A two-helix minibinder against a PaaI family thioesterase

Our starting design is a 72-residue minibinder that lays two helices against a PaaI family thioesterase from an unclassified Sphingomonas. No binder here has been made or tested, so every structure and binding effect is a prediction.

The target sequence: MNTSPDPQLVRAALEQVSASQGFNAWLKVGIVDLHTDGVTIEVELRAELSQHHGAAHGGIVGALADTAASWAAATVAGDVRTASYTIHFLKAARGTRLRAVGTVLKAGRRQVSVEVKVHAGDGGDDWGAPVAVMLASVAPVAN

The starting binder: SRLESQIRFLEAMLIIKRALLSEAIERAERRAARAGRGGRFSPADRRRIERMERSIESSERYLARVQRELAQ

Predicted structure:
């Protein structure tokens, strides 16, 4: 008996999640890890995502964080929509890649609270301190 | 189309959620065995698994609705 999901099927599903929403597909969001209560996603910091000072545009940092919040919440809720968030930009997002780590803080009936930390780096193991932090309230979409 | 993209997203998320649920159940079973509680899940594990089951059911209902819309 085989009750475990096919690993190739799960990998294809992860790729489809990244590809199926137009903005996230344009941004080329990669899923590094997705598990109950959390997600880690990355993007390459292409020139068109940067400001003329070589740092990621704050809107791009915010968009990546929002995606991480939504996908983390989706692991413990139905289909979801961000209701609100507060983001704090702590330092310039310089590097060749951005990484956002979303962690579910609390899953309530009407909202899921998610913390997201965004890092900028070069794809190695040293991501340093966050360049931004977000606290998001993510709501289930009505059935 | 927009509906077709939405269906693909929901189908992919359901595959992932079912895999996560299977993993959570396996971990809850291992924790229950170590705790010696007659095989019962901890309250925290029960709540987590119930949340995940509800999440899957909600996505299934939403997917069915979108599929009906596309067929019209």
């Amino acid at each position: 008996m085989n009750t475990s999901p096919d690993p190739q099927l799960v990998r294809a599903a992860l790729e489809q999640v990244s590809a199926s929403q137009g903005f996230n597909a344009w941004l080329k969001v990669g899923i590094v890890d997705l598990h109950t209560d959390g997600v880690t996603i990355e993007v390459e910091l292409r020139a068109e995502l940067s400001q003329h000072h070589g740092a990621a545009h704050g809107g791009i940092v915010g968009a990546l964080a929002d995606t991480a919040a939504s996908w983390a919440a989706a692991t413990v809720a139905g289909d979801v929509r961000t209701a609100s968030y507060t983001i704090h930009f702590l330092k310039a997002a310089r590097g060749t890649r951005l990484r956002a780590v979303g962690t579910v803080l609390k899953a309530g009936r009407r909202q899921v609270s998610v913390e997201v930390k965004v890092h900028a780096g070069d794809g190695g193991d040293d991501w340093g301190a966050p360049v931004a932090v977000m606290l998001a309230s993510v709501a289930p979409v009505a059935n | 189309s927009r509906l077709e993209s939405q269906i693909r997203f929901l189908e992919a998320m359901l595959i992932i959620k079912r895999a996560l649920l299977s993993e959570a159940i396996e971990r809850a079973e291992r924790r229950a065995a170590r705790a010696g509680r007659g095989g019962r899940f901890s309250p925290a594990d029960r709540r987590r698994i119930e949340r995940m089951e509800r999440s899957i059911e909600s996505s299934e209902r939403y997917l069915a609705r979108v599929q009906r819309e596309l067929a019209q």

The binder's first helix makes mostly nonpolar contacts. Its F9, A12, M13, I15 and I16 cover a target helix running from L9 to S20, while its K17 hydrogen bonds to the backbone of the target's A74 and A77. The second helix is more polar, with R48 and R51 forming salt bridges to the target's D37. Each variant changes the binder and is compared with the incumbent, the best design so far.

The predicted effect of R8T, R51K and Y62D on binding is strongly negative. The binder's R8 rested on the target's Q16, R51 paired with its D37, and Y62 lay against its D79; now no reliable pose emerges. An aspartate beside D79 could be repelled, but we can't separate the three changes.

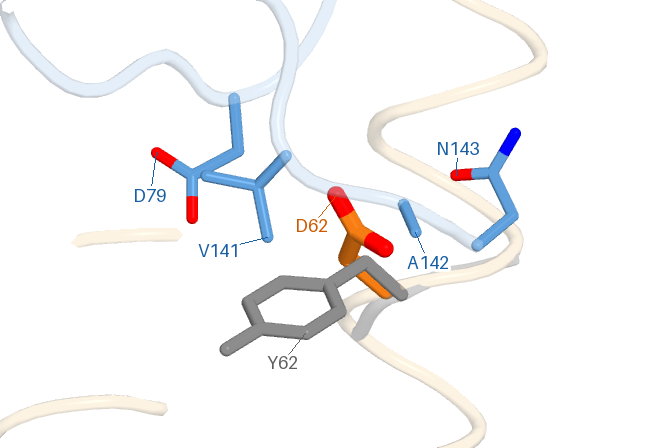
Y62D overlaid on the earlier pose near the target's D79 and N143, with the old side chain gray, the new one orange and target residues blue. Throughout, dashed lines are the polar contacts of just the one model drawn; the discussion ignores those that don't recur across predictions.

Let's talk about K17Q. It is predicted to hurt binding, and the pose becomes uncertain. The lysine donated hydrogen bonds to the target's backbone at A74 and A77, where a helix ends and carbonyl oxygens tend to be exposed. Glutamine, shorter and uncharged, may be a poorer partner for them.

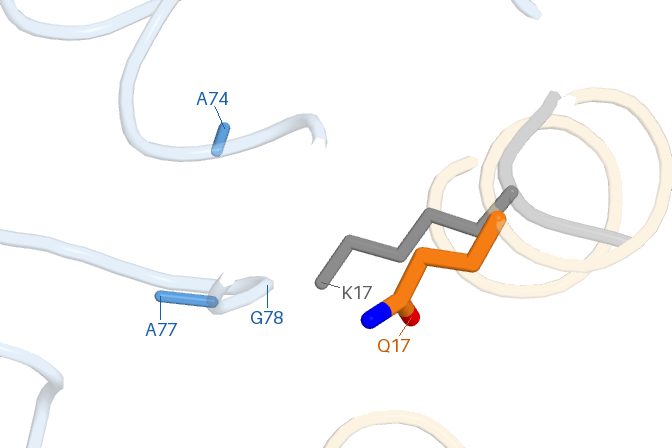
K17Q beside the target's A74, A77 and G78.

Introducing R51M into the binder lowers its predicted affinity. The arginine touched the target's A107 and formed a salt bridge with its D37, which methionine cannot do. The variant has no dependable pose, so perhaps the starting design relies on that charge pair.

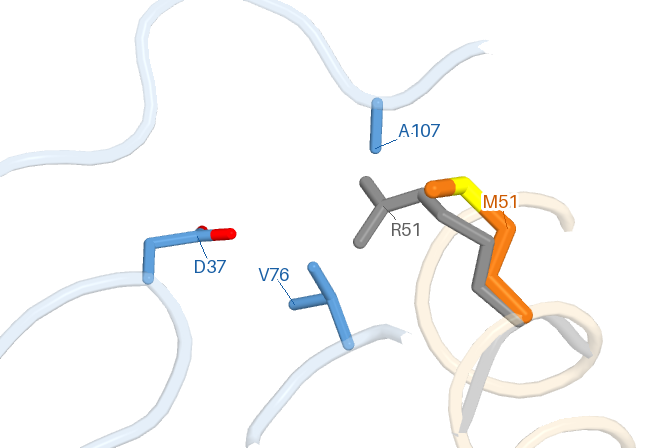
R51M overlaid on the earlier pose, with the target's D37, V76 and A107.

The computed effect of A19G, E26L and R61H is strongly negative, with no settled pose. Of the three binder residues, only A19 had a steady contact, on the target's P5. Glycine removes that methyl group and tends to loosen helices, though the other changes may share the blame.

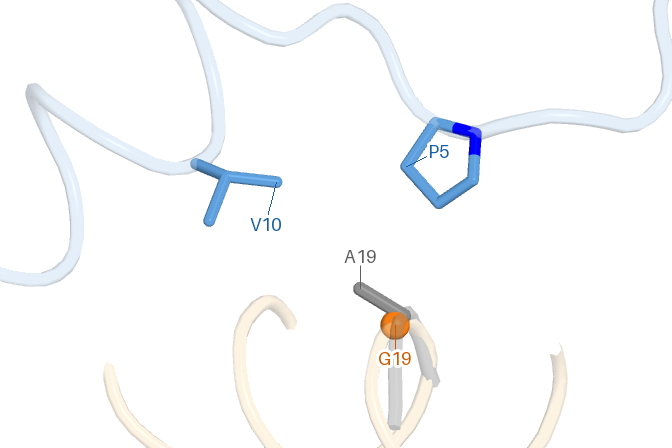
A19G overlaid on the earlier pose, with the target's P5 and V10.

Now consider F9A with K17A. The pair is predicted to hurt binding badly, and the binder can no longer be placed reliably. Alanine offers neither the ring that covered the target's V17, S20 and Q21 nor the amine that reached its backbone, so two anchors probably go at once.

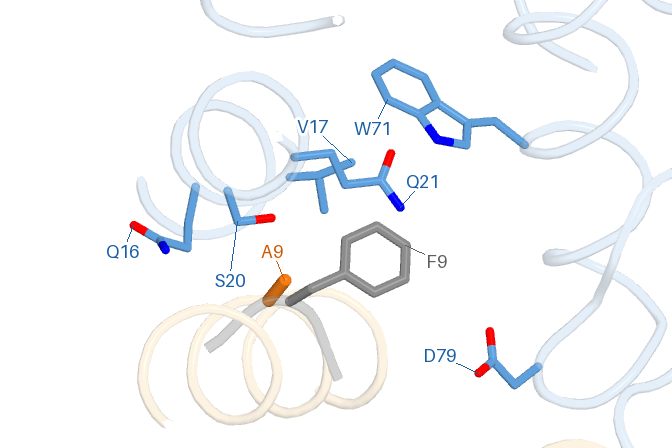
F9A overlaid on the earlier pose, with the target's V17, S20, Q21 and W71.

Introducing L10F lowers the expected affinity and leaves the pose in doubt. This leucine in the binder's first helix had no steady contact with the target, so the contacts don't explain the loss.

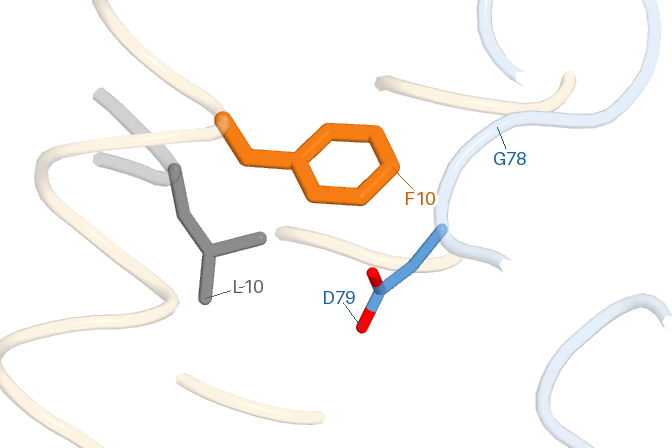
L10F near the target's G78 and D79.

The modelled effect of F9L with R65K is negative, again without a trustworthy pose. Both changes look conservative. But leucine lacks the flat ring that lay on the target's V17 and Q21, and lysine has less reach than the arginine that bonded to its N143 backbone. Either could matter.

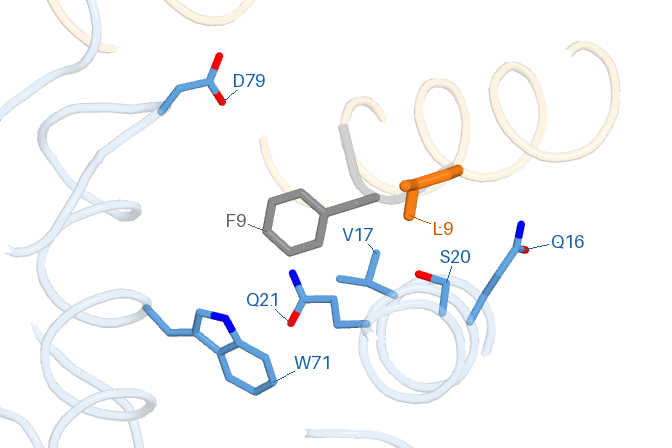
F9L beside the target's V17, S20, Q21 and W71.

Let's talk about K17L. It is predicted to hurt binding, and no clear pose comes out. A leucine side chain cannot hydrogen bond to the target's A74 and A77, and in this setting it apparently offers too little in exchange.

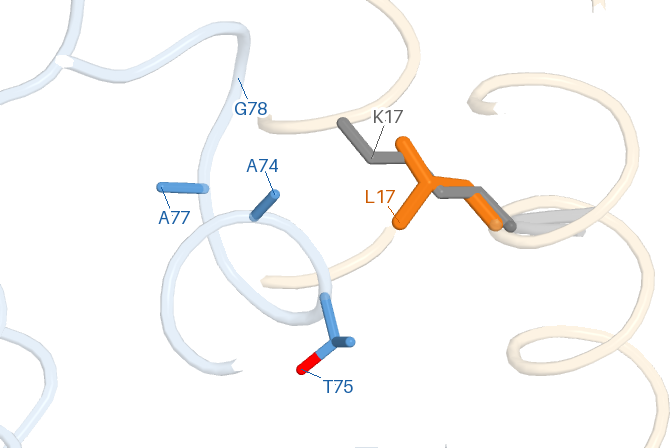
K17L overlaid on the earlier pose, with the target's A74, T75, A77 and G78.

Introducing S5D keeps the predicted affinity about where it was. Serine and aspartate both merely graze the target's S20, so this edge of the interface seems to tolerate a charge. The starting design remains the incumbent.

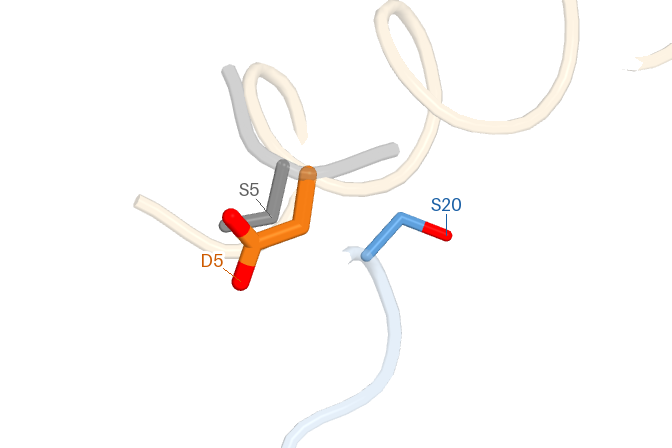
S5D beside the target's S20.

The predicted effect of F9Y with A12G is positive, and this variant becomes the incumbent. Tyrosine keeps a ring on the target's V17 and Q21, though it leaves S20. Where alanine pressed on the target's A13 and Q16, glycine only brushes them. The backbone of the binder's R8 gains a hydrogen bond to Q16, while its R65 loses the bond to the target's N143 backbone. The helices may be settling closer together, but neither change is isolated.

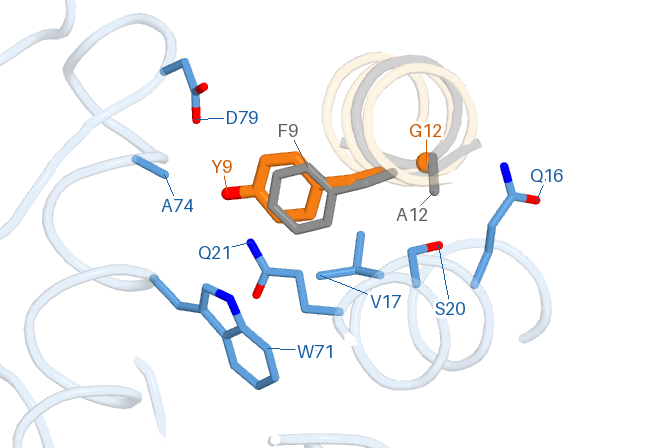
F9Y and A12G with the target's Q16, V17, Q21 and W71.

Next comes I25T, which is predicted to hurt binding. Neither side chain has a steady target contact at this spot in the binder's first helix, and the binder's Y9 even gains a contact with the target's S20. The interface doesn't explain this result.

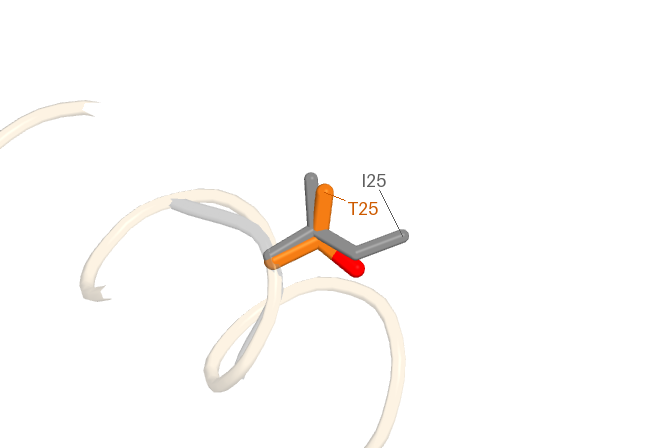
I25T with the old binder overlaid on the new pose and no target residue close enough to draw.

Introducing G12I and I15V sharply lowers the predicted affinity, and the pose becomes unreliable. The binder's G12 sat just off the target's A13, Q16 and V17, where a branched isoleucine may not fit. Valine also shortens the side chain that rested on the target's L9 and A13, so crowding and lost packing are both plausible.

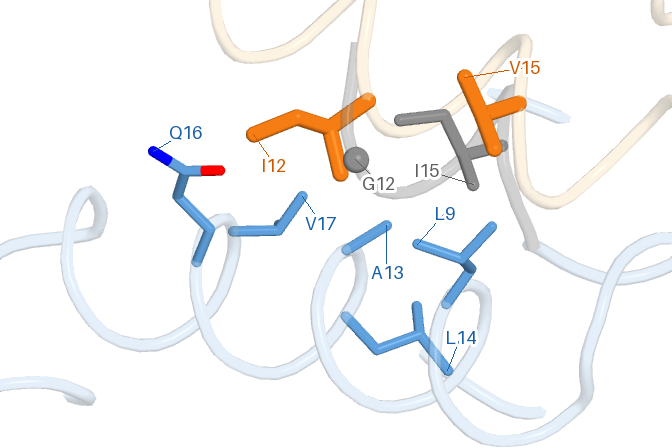
G12I and I15V facing the target's L9, A13, Q16 and V17.

The computed effect of M13W is positive, giving us a new incumbent. By this stage the methionine touched the target's V17, L34 and A74. Tryptophan keeps those and extends to W71 and T75, its broad ring apparently filling this largely nonpolar patch better. The binder's Y9 also gains a hydrogen bond to the target's W71, its L20 reaches the target's L34, and its S55 bonds to the target's G78 backbone.

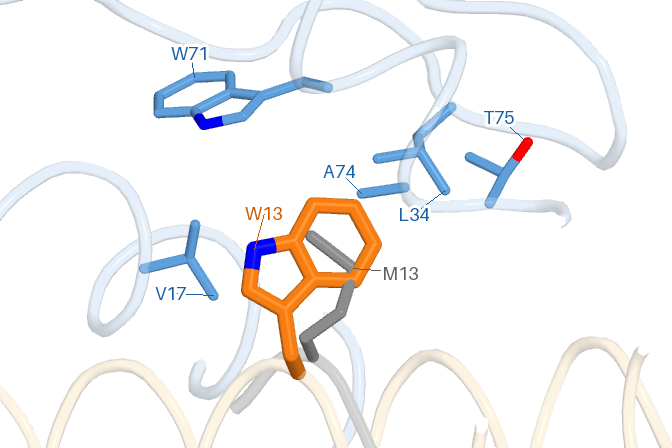
M13W among the target's V17, L34, W71, A74 and T75.

Let's talk about Y9K. It is predicted to hurt binding severely, leaving no credible pose. Tyrosine covered the target's V17 and Q21 and hydrogen bonded to its W71. A flexible, charged lysine probably cannot stand in for a ring on that surface.

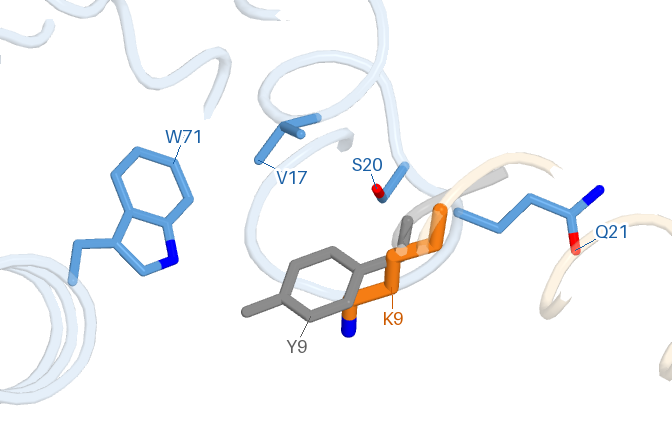
Y9K beside the target's V17, S20, Q21 and W71.

Introducing S55G raises the predicted affinity, and we carry it forward. This serine in the second helix hydrogen bonded to the target's backbone at A77 and G78, which glycine scarcely touches. Meanwhile the binder's K17 picks up backbone bonds to the target's A74 and G78. Removing the side chain may let the binder settle better against this loop, outweighing the bonds it gives up.

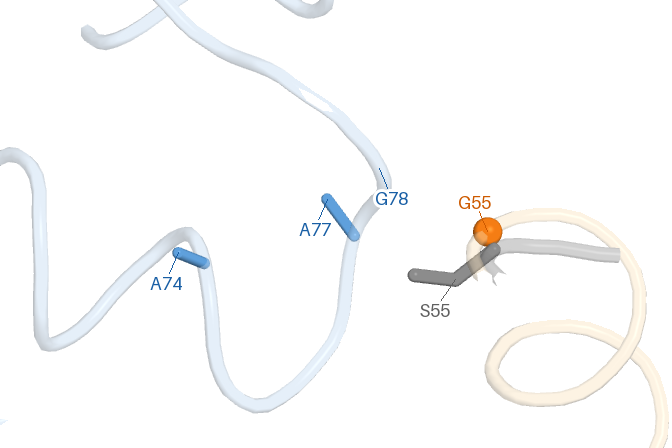
S55G beside the target's A74, A77 and G78.

The predicted effect of K17L, A24V and R51M together is positive, and all three enter the incumbent. Leucine trades lysine's backbone bonds for packing on the target's T75. Valine reaches the target's T36, where alanine had no steady contact. Methionine gives up arginine's bond to the target's A107 backbone but lies against both A107 and V76. Elsewhere, the binder's R48 gains a salt bridge to the target's D37, its M52 meets the target's V76, and its S58 bonds to the target's V141 backbone, though a few other contacts lapse.

Remember that K17L and R51M each lowered predicted affinity in the starting design. A better anchored binder may now afford to swap polar contacts for nonpolar ones, and R51 was no longer paired with the target's D37 anyway. Still, we can't credit any one change.

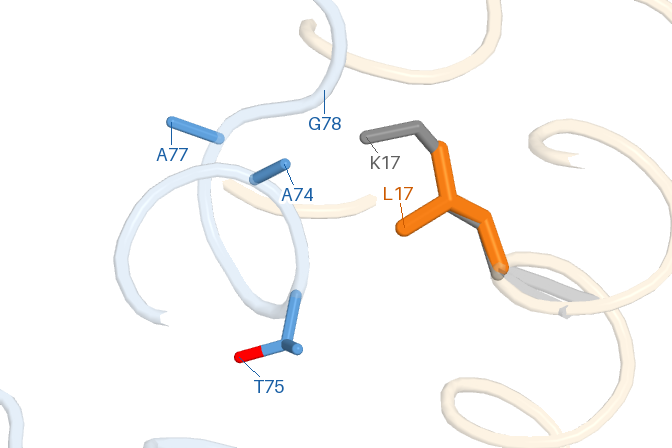
K17L beside the target's A74, T75, A77 and G78.

Let's turn to I16T, L17H and R65W. They are predicted to hurt binding badly, and the pose is no longer well defined. The binder's I16 packed on the target's A13 and L14, and its L17 on the target's T75; both become more polar. Tryptophan also replaces the arginine that bonded to the target's N143. Any of these could contribute.

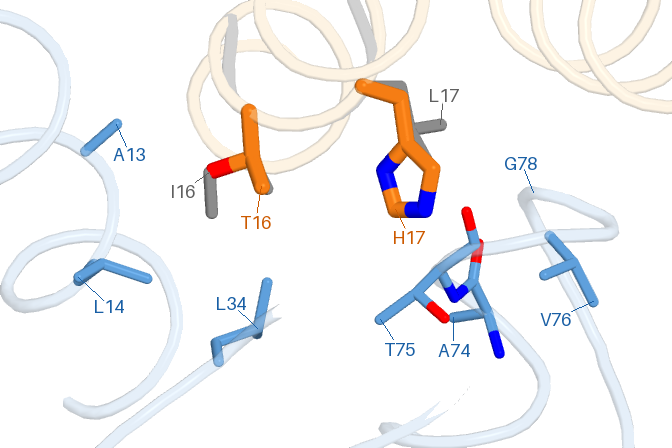
L17H and I16T overlaid on the earlier pose, with the target's A13, L14, A74 and T75.

Introducing R61F and Y62K leaves the expected affinity about the same, so the incumbent stays. Phenylalanine still lies on the target's N143 but lacks arginine's bond to its backbone. Lysine leaves N143 for a salt bridge with the target's D79, while the binder's S59 and R65 lose hydrogen bonds. The gains and losses seem to cancel.

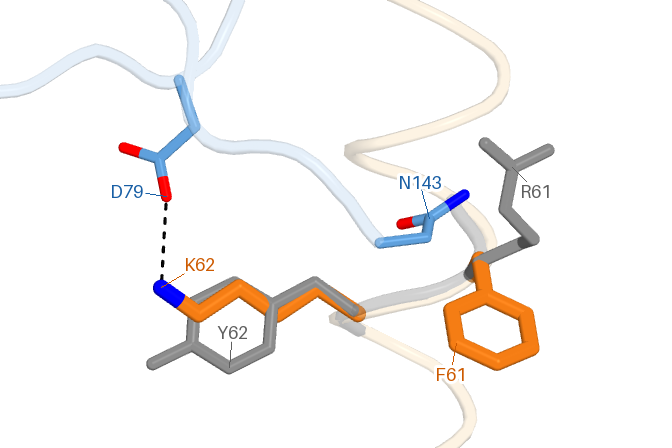
Y62K and R61F with the target's D79 and N143.

The modelled effect of Y9F with L17R is neutral, and neither is kept. Phenylalanine loses the hydrogen bond to the target's W71 but covers its V17, S20 and Q21. Arginine leaves the target's T75, bonds to its backbone at A74 and G78, and forms a salt bridge with its D79. Binder position 17 seems to have both a polar and a nonpolar solution.

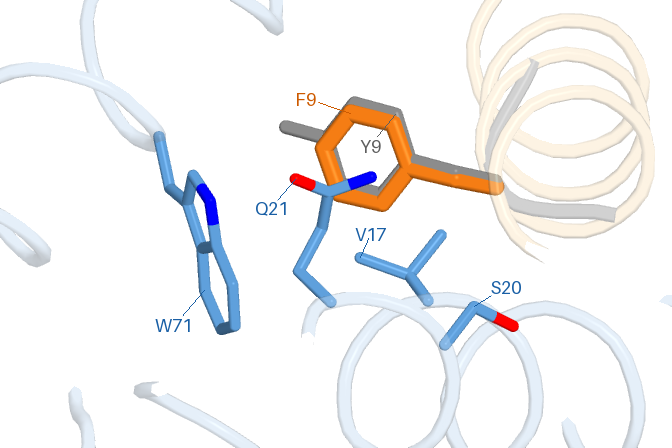
Y9F beside the target's V17, S20, Q21 and W71.

The best design overall carries F9Y, A12G, M13W, K17L, A24V, R51M and S55G. It is predicted to bind far better than the start, with a confidently modelled interface.

Its sequence: SRLESQIRYLEGWLIILRALLSEVIERAERRAARAGRGGRFSPADRRRIEMMERGIESSERYLARVQRELAQ

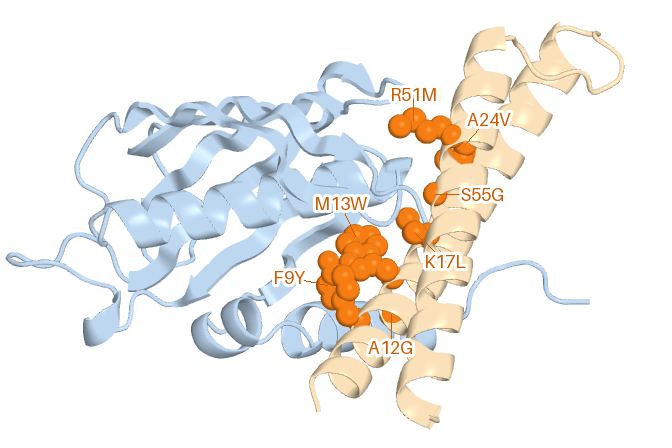
The final complex, with the target pale blue, the binder pale orange and side chains that differ from the start as orange spheres.

So what does this target want? The predictions favor an aromatic ring at binder position 9, over the target's V17 and Q21, and tryptophan at 13, against its L34, W71, A74 and T75. They favor glycine at 55 and, with less certainty, at 12, both close to the target's surface. Around these, the binder's I15, I16, L20 and V24 supply nonpolar packing.

With those anchors present, the predictions favor leucine at binder position 17 and methionine at 51, near the target's T75 and V76, though arginine at 17 does about as well when paired with F9. The second helix adds polar contacts, from its R48 to the target's D37 and from its S58, S59, R61 and R65 to the target's D79, V141 and N143.

The predictions argue against lysine at binder position 9 and, from combined changes only, against losing that ring in other ways, adding bulk at 12 or making 16 polar. They also discourage removing the charge at 17 or 51 on its own in the starting design. And they suggest care away from the contacts, since L10F and I25T both lower predicted affinity at positions with no steady hold on the target.